Side-chain recognition between an antibody Fv and a bacterial HIT domain-containing protein

The target, a bacterial HIT domain-containing protein: MADTTSQKPHCIVCKQDNATVPLLTLTFQDNQFAICPQHLPILIHNPQMLVGILPGAENLKEADHGDQ

The starting Fv: VH: EVQLVESGGGLVQPGGSLRLSCAASGFTINPGYMNWVRQAPGKGLEWVGEIFIYKDTSTTHYAESVKGRFTISRDDSKNSLYLQMNSLKTEDTAVYYCARLNRFVPTGESPYYKMDPWGQGTTVTVSS VL: DIVMTQTPLSLSVTPGQPASISCKSSYSLRYFNVDLGVNWVLQKPGQSPQRLIYENEKRDSGVPDRFSGSGSGTDFTLKISRVEAEDVGVYYCMQTLYPTTFGQGTKLEIK

A model of the two together, with the target as the first chain:
Amino acid sequence: MADTTSQKPHCIVCKQDNATVPLLTLTFQDNQFAICPQHLPILIHNPQMLVGILPGAENLKEADHGDQ
Amino acid sequence: EVQLVESGGGLVQPGGSLRLSCAASGFTINPGYMNWVRQAPGKGLEWVGEIFIYKDTSTTHYAESVKGRFTISRDDSKNSLYLQMNSLKTEDTAVYYCARLNRFVPTGESPYYKMDPWGQGTTVTVSS
Amino acid sequence: DIVMTQTPLSLSVTPGQPASISCKSSYSLRYFNVDLGVNWVLQKPGQSPQRLIYENEKRDSGVPDRFSGSGSGTDFTLKISRVEAEDVGVYYCMQTLYPTTFGQGTKLEIK
Repeated sequence: MADTTSQKPHCIVCKQDNATVPLLTLTFQDNQFAICPQHLPILIHNPQMLVGILPGAENLKEADHGDQ
Repeated sequence: EVQLVESGGGLVQPGGSLRLSCAASGFTINPGYMNWVRQAPGKGLEWVGEIFIYKDTSTTHYAESVKGRFTISRDDSKNSLYLQMNSLKTEDTAVYYCARLNRFVPTGESPYYKMDPWGQGTTVTVSS
Repeated sequence: DIVMTQTPLSLSVTPGQPASISCKSSYSLRYFNVDLGVNWVLQKPGQSPQRLIYENEKRDSGVPDRFSGSGSGTDFTLKISRVEAEDVGVYYCMQTLYPTTFGQGTKLEIK
């Protein structure tokens, strides 16, 4: 059975799809992934916490906002 | 070294409750995914549920066979994972493992991020 | 629920001969344009399960190169080019793109 290209994406962190949460589609290292607003702050502020979840997360740096 | 140790198994009657524990050492369970997997006597592995832990929040998913009866929780101060099992049935009889099951394995040099540790298991028997 | 179907469920192999295990998912394991694929897990007699292959084809640390994984989409294969006595146990495919599911397992025995 041939698979379709219209698979329903889900948040790479919580696995919820767009019937439940809004999703942002992002690109990283020539790949796409989706992340919901609840978990986007992990990527922004604590990307090391996505190690084992997002490929290449160990090389990401946290955003330098709000630090004085 | 990375280690997971389950405890709390035992004999319980149908309809009863039991709480399993999983103590982690060599890594912190927050943040990350943690899983419970069970194996009935003479049968294969069956995933029970997962918890994704991030700071004060968590997201859980459960197998349909246990949804509504089992609850996964954690205690960060003890670096421990729990499985609360309610309304137990004879088909819940199994060895219960906790495990970290990474979705992606990092390309860096840290061995802690590359491992998928499993505990030794704890036995739950649901019988009259 | 994503069903993972393994064939065969039992395999008896003369030492030195090859073995092949098939795993089919009920749904594609592609995430956007990336094959996230399957992991293969081995449970040796009397032991806890342990990961053998991750991301379809990558061998875990200490896994001999006689083990190879392949596949994409819904069809995945684990091959052992020459079975040795230490390879006995039950092999499971598993996916984690969706809530985790395992195949039924394939018991490998030495003939």

The site combines a loop from His10 to Lys15, a strand around Phe33, and a largely nonpolar surface including Ile42, Met49 and Ile53. Target residues carry no prefix; antibody residues are marked H: (heavy) or L: (light) and numbered sequentially along each chain. Nothing here is measured: all structures and effects are predicted.

The first variant combines H:Val105→Lys and L:Leu36→Arg, and computed binding goes up. Neither original residue holds a steady target contact. The lysine, in CDR-H3, only grazes Gln48 and Met49, while the CDR-L1 arginine finds no lasting partner. Elsewhere, H:Phe52 gains His39 and H:Tyr54 loses a hydrogen bond to Asn46. These contacts do not readily explain the gain. Both substitutions pass into the current lead.

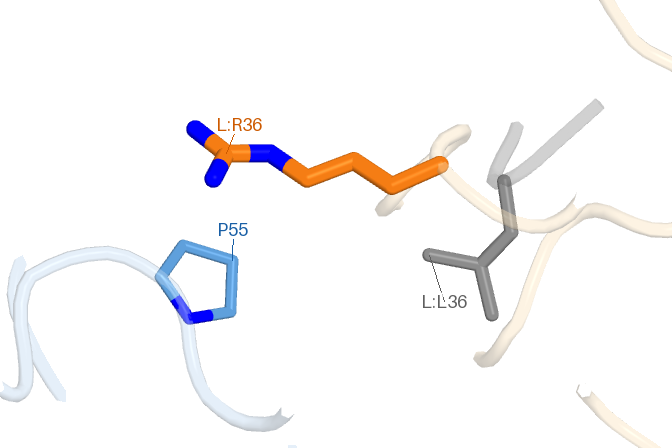
L:Leu36→Arg with target Pro55, showing the old side chain in gray, the new in orange and the target in blue. In every panel, a dashed line is a polar contact in that particular model; the description keeps to bonds found in a majority of the models.

With H:Phe52→Tyr and H:Lys105→Tyr, the predicted effect is strongly negative. In the current lead, the CDR-H2 phenylalanine rests against Val13, His39 and Ile42, where an added hydroxyl might be hard to bury. The variant has no reliable modelled pose, however, and either substitution could be responsible.

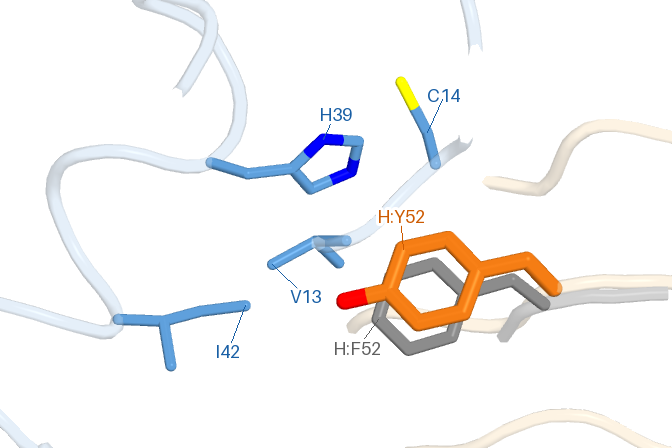
H:Phe52→Tyr laid onto the earlier pose, with target Val13, Cys14, His39 and Ile42.

Pairing H:Thr59→Ile with L:Tyr31→Asn sends computed binding down. The CDR-H2 isoleucine keeps threonine's contacts with Cys14 and Gln16. The CDR-L1 tyrosine lies against His10, Ile12 and Phe33 and hydrogen-bonds to the backbones of His10 and Ala34, whereas the short asparagine merely brushes Gln7. Losing the ring is therefore the likelier cause.

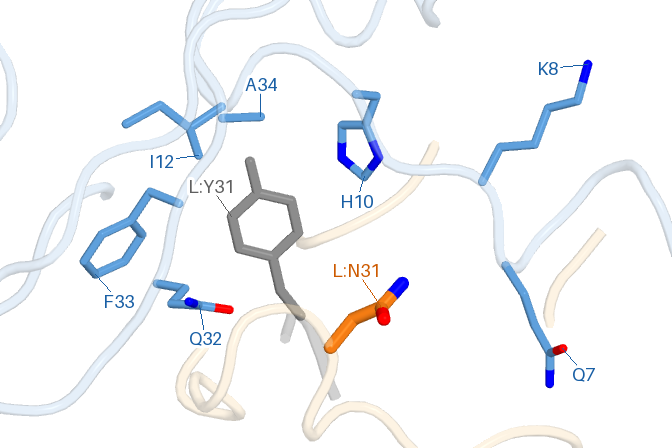
L:Tyr31→Asn with target Gln7, His10, Ile12, Phe33 and Ala34.

For H:Tyr33→Val with L:Tyr98→Glu, the predicted effect is negative. Valine gives up the CDR-H1 tyrosine's packing against Val13 and Ile53 and its hydrogen bond to the Val13 backbone. In CDR-L3, glutamate trades contacts with Gln7 and His10 for a glancing approach to Lys15, whose salt bridge to H:Glu50 disappears. Adding an acid near a lysine does not guarantee a new ion pair.

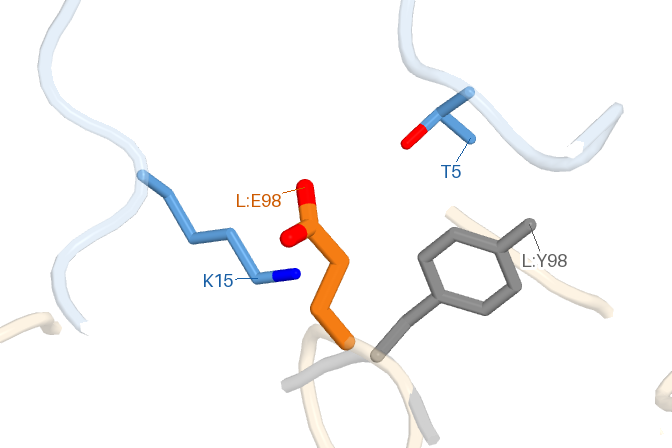
L:Tyr98→Glu with target Thr5 and Lys15, the old binder laid onto the new pose.

L:Asn33→Gln leaves computed binding essentially unchanged. This CDR-L1 amide exchanges a hydrogen bond to the Asp30 backbone for packing and hydrogen bonds with Gln32. The longer side chain's flexibility may offset its added contacts, and it is not kept.

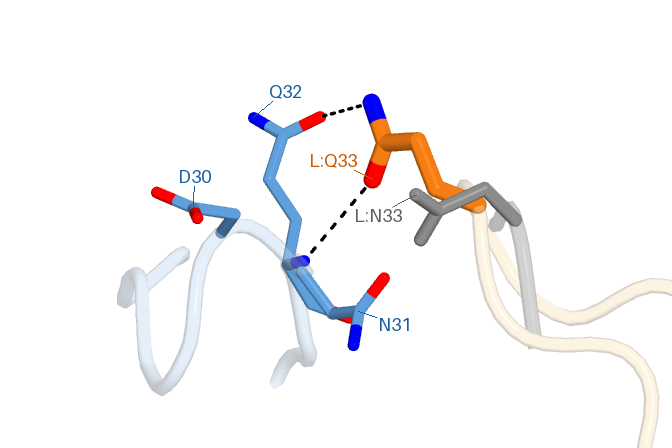
L:Asn33→Gln with target Asp30, Asn31 and Gln32.

When H:Lys105→Glu accompanies L:Tyr31→His, computed binding goes down. Glutamate loses the lysine's marginal contacts. Histidine packs against Pro9 and His10 and hydrogen-bonds to the latter, but misses Ile12, Phe33 and Ala34. The smaller ring seems an incomplete replacement, although the charge reversal may also contribute.

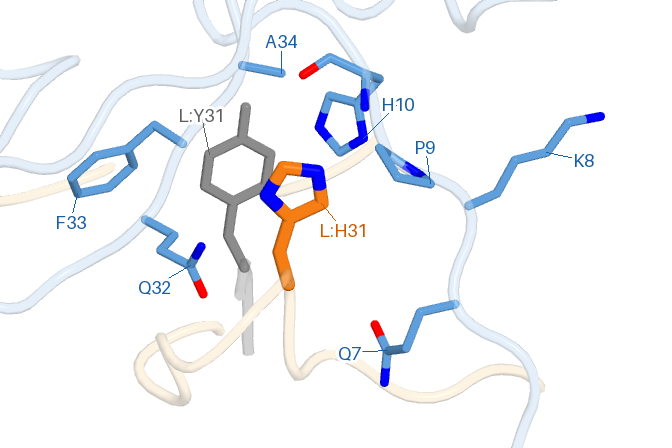
L:Tyr31→His with target Pro9, His10, Phe33 and Ala34.

The predicted effect of L:Arg36→Gly is neutral. Neither residue steadily engages the target, suggesting that the side chain is dispensable in this background. The current lead retains arginine.

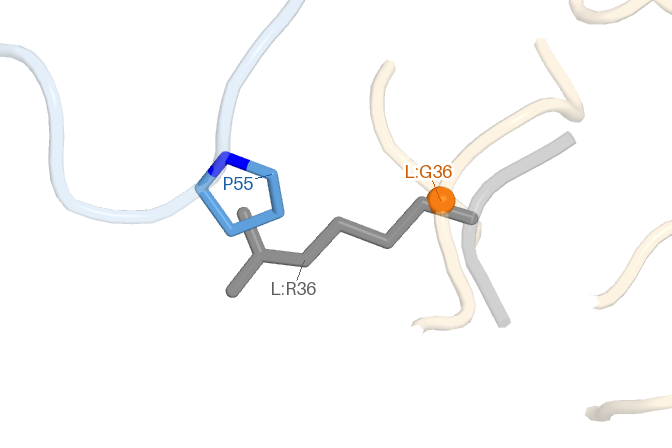
L:Arg36→Gly with target Pro55.

With L:Phe32→Gln, computed binding goes down. The CDR-L1 ring spans Pro9, Thr25, Gln32, Phe33 and Ala34; glutamine keeps only Gln32 and adds a backbone hydrogen bond to Gln7. Neighbouring L:Tyr31 also loses His10 and Ile12, so the phenylalanine probably both covers target surface and helps seat its loop.

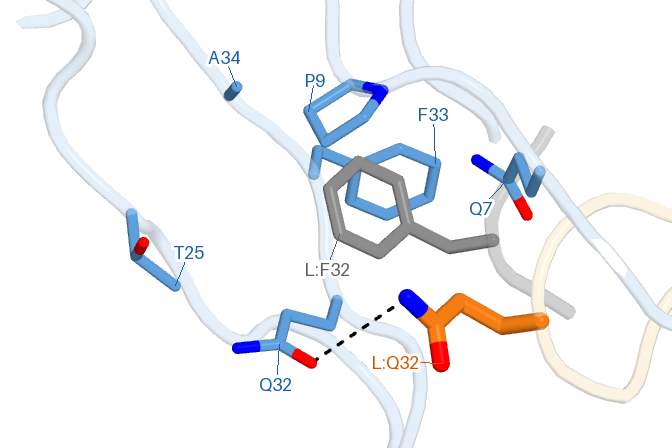
L:Phe32→Gln with target Gln7, Pro9, Thr25, Gln32, Phe33 and Ala34.

Together, H:Tyr33→Arg and L:Tyr31→Arg have a strongly negative predicted effect. Each tyrosine combines ring packing with hydrogen bonding to the target backbone. Flexible, charged arginines presumably reproduce this poorly, but the variant's placement is too uncertain to show how.

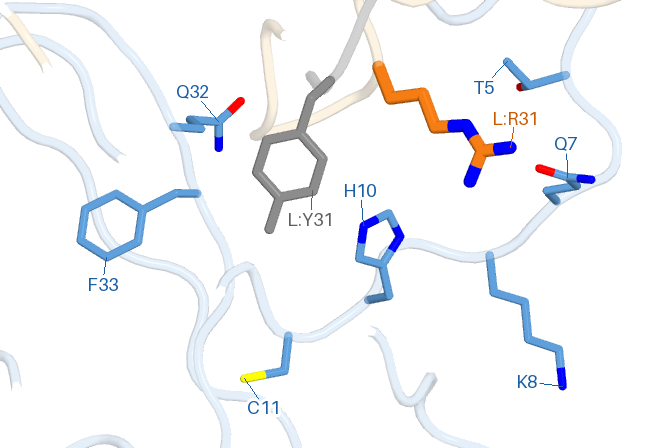
L:Tyr31→Arg laid onto the earlier pose, with target Gln7, Lys8, His10 and Phe33.

With L:Tyr98→Arg, computed binding goes up. Tyrosine lies against Gln7 and His10. Arginine keeps His10, engages Gln7 through a backbone hydrogen bond, packs along Lys15, bonds to that residue's backbone and forms a salt bridge with Asp17. Length and positive charge appear to suit this loop, consistent with the earlier glutamate result. This variant becomes the current lead.

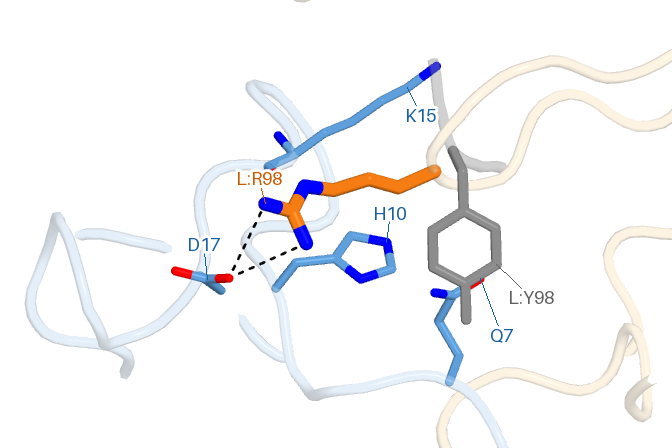
L:Tyr98→Arg with target Gln7, His10, Lys15 and Asp17.

Combining H:Glu50→Gln and L:Arg30→Tyr drives computed binding sharply down. The CDR-H2 glutamate forms a salt bridge with Lys15 that a neutral amide cannot, while the CDR-L1 arginine only skims Asp3 and Thr5. The lost ion pair is the more plausible cause, though the substitutions are not separated and no dependable pose emerges.

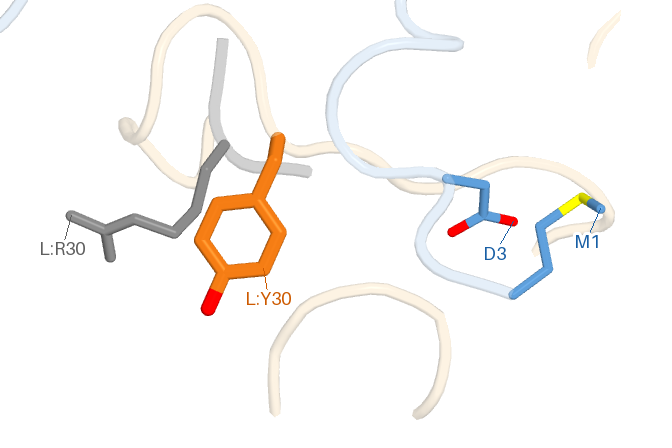
L:Arg30→Tyr with target Met1 and Asp3.

For H:Tyr54→Arg with H:Phe104→Ile, the predicted effect is large and negative. Both original rings, from CDR-H2 and CDR-H3, press against Ile42, and the phenylalanine also covers Met49 and Ile53. A charge and a smaller, branched side chain may match this nonpolar patch poorly, but the new complex cannot be modelled with confidence.

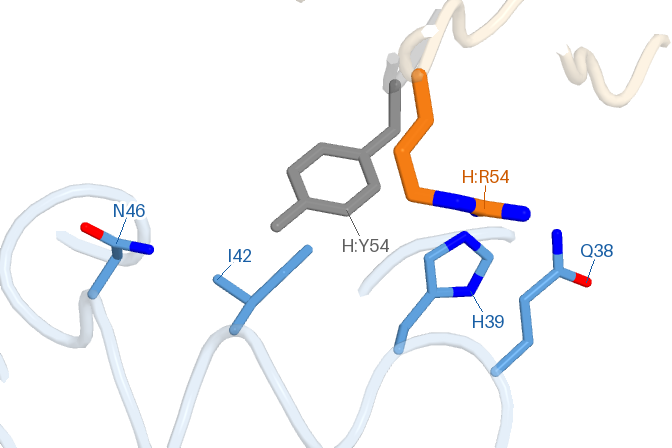
H:Tyr54→Arg laid onto the earlier pose, with target Gln38, His39, Ile42 and Asn46.

L:Phe32→Tyr brings computed binding steeply down. Both rings contact Pro9, Gln32, Phe33 and Ala34, but a backbone-to-backbone hydrogen bond with Gln32 is lost. Stripping water from the added hydroxyl may carry a cost; the contacts alone hardly explain so large a drop.

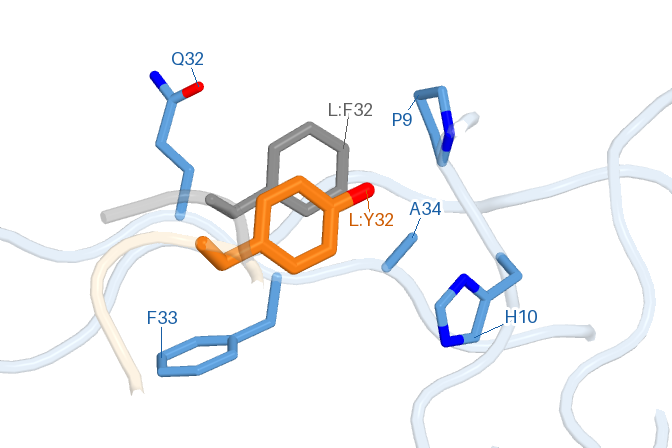
L:Phe32→Tyr with target Pro9, Gln32, Phe33 and Ala34.

When L:Asn33→Gln is joined by L:Arg36→Ser, the predicted effect is strongly negative. Either amide just grazes Asn31. In the current lead, however, L:Arg36 lies against Ile12, a contact serine lacks. The salt bridge from L:Arg98 to Asp17 also goes, and H:Arg103 approaches the like-charged Lys15. Since single substitutions at both positions are neutral in the previous lead, the penalty may reflect the new background, the combination or serine itself.

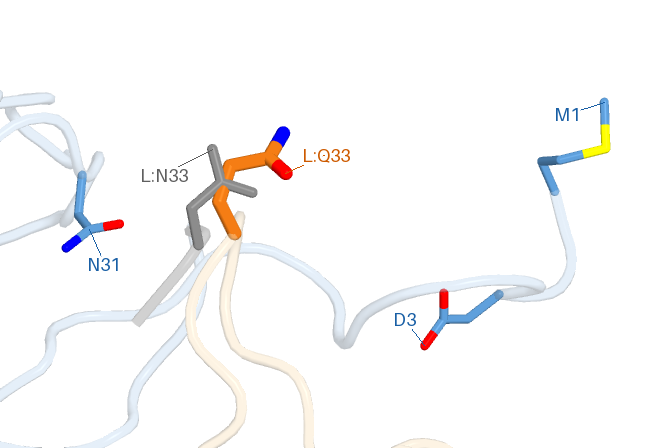
L:Asn33→Gln with target Met1, Asp3 and Asn31.

Together, H:Thr107→Pro and L:Pro99→Leu have a positive predicted effect. The CDR-H3 threonine scarcely reaches Asn46, whereas proline sets its nonpolar ring against Met49. In CDR-L3, leucine brushes Lys15 where proline has no steady contact. The pose shifts: H:Lys105 now packs against Met49 and Val51 and bonds backbone to backbone with Met49, while L:Tyr31 releases His10 and L:Phe32 leaves Pro9. Closer seating of CDR-H3 may explain the gain, though neither substitution is isolated. Both enter the current lead.

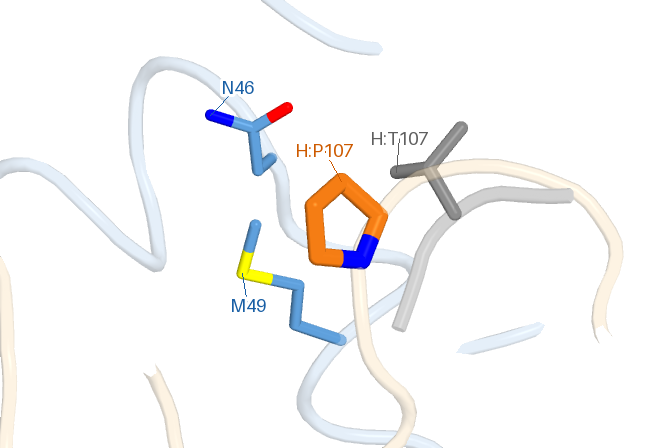
H:Thr107→Pro with target Asn46 and Met49.

With H:Phe104→Trp, computed binding goes far down. Phenylalanine bridges Ile42 and Met49; tryptophan contacts Met49 and Ile53 instead. The pose moves, and although L:Tyr31 regains His10, H:Lys105 loses its backbone bond to Met49 and framework H:His61 loses Lys15 and Gln16. The larger ring apparently does not fit without displacing the heavy chain.

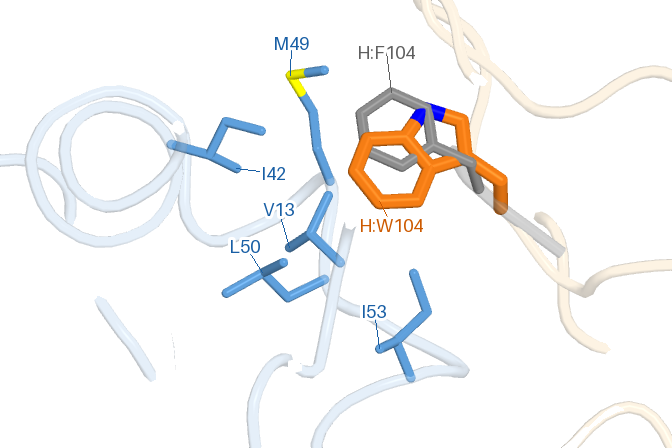
H:Phe104→Trp with target Val13, Ile42, Met49, Leu50 and Ile53.

The best design overall carries H:Val105→Lys, H:Thr107→Pro, L:Leu36→Arg, L:Tyr98→Arg and L:Pro99→Leu. Its computed binding is far above that of the starting Fv, and its interface is predicted with confidence.

Its sequence: VH: EVQLVESGGGLVQPGGSLRLSCAASGFTINPGYMNWVRQAPGKGLEWVGEIFIYKDTSTTHYAESVKGRFTISRDDSKNSLYLQMNSLKTEDTAVYYCARLNRFKPPGESPYYKMDPWGQGTTVTVSS VL: DIVMTQTPLSLSVTPGQPASISCKSSYSLRYFNVDRGVNWVLQKPGQSPQRLIYENEKRDSGVPDRFSGSGSGTDFTLKISRVEAEDVGVYYCMQTLRLTTFGQGTKLEIK

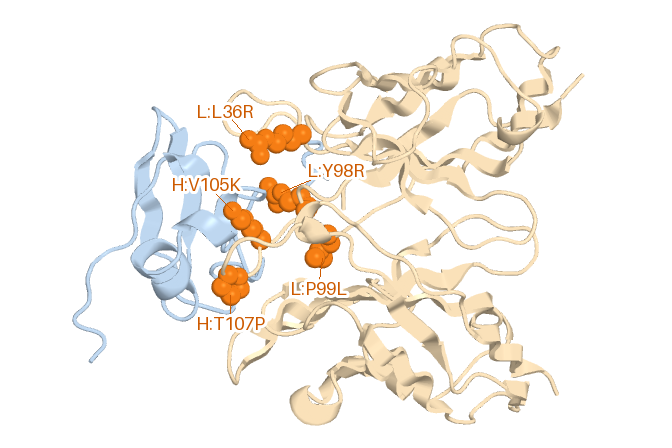
The final complex, with the target pale blue, the binder pale orange and side chains that differ from the start as orange spheres.

The predictions favor an aromatic heavy-chain surface over Val13, His39, Ile42, Met49 and Ile53, supplied by H:Tyr33, H:Phe52, H:Tyr54 and H:Phe104. Beside it, they favor H:Lys105 and H:Pro107 against Met49, and an acid at H:50 facing Lys15. On the light chain they favor tyrosine at L:31, which ends up against Pro55, phenylalanine at L:32 across the Phe33 strand, and arginine at L:98 beside His10. Arginine at L:36, finally hydrogen-bonded to the Val51 backbone, seems worth keeping in this setting.

The preferences at H:104, L:32 and L:98 are firmest because they rest on single substitutions; the others depend mainly on pairs. The predictions discourage extra bulk at H:104, an amide or even an added hydroxyl at L:32, neutralizing H:Glu50, and exchanging the rings at H:33, H:54 and L:31 for small or charged side chains.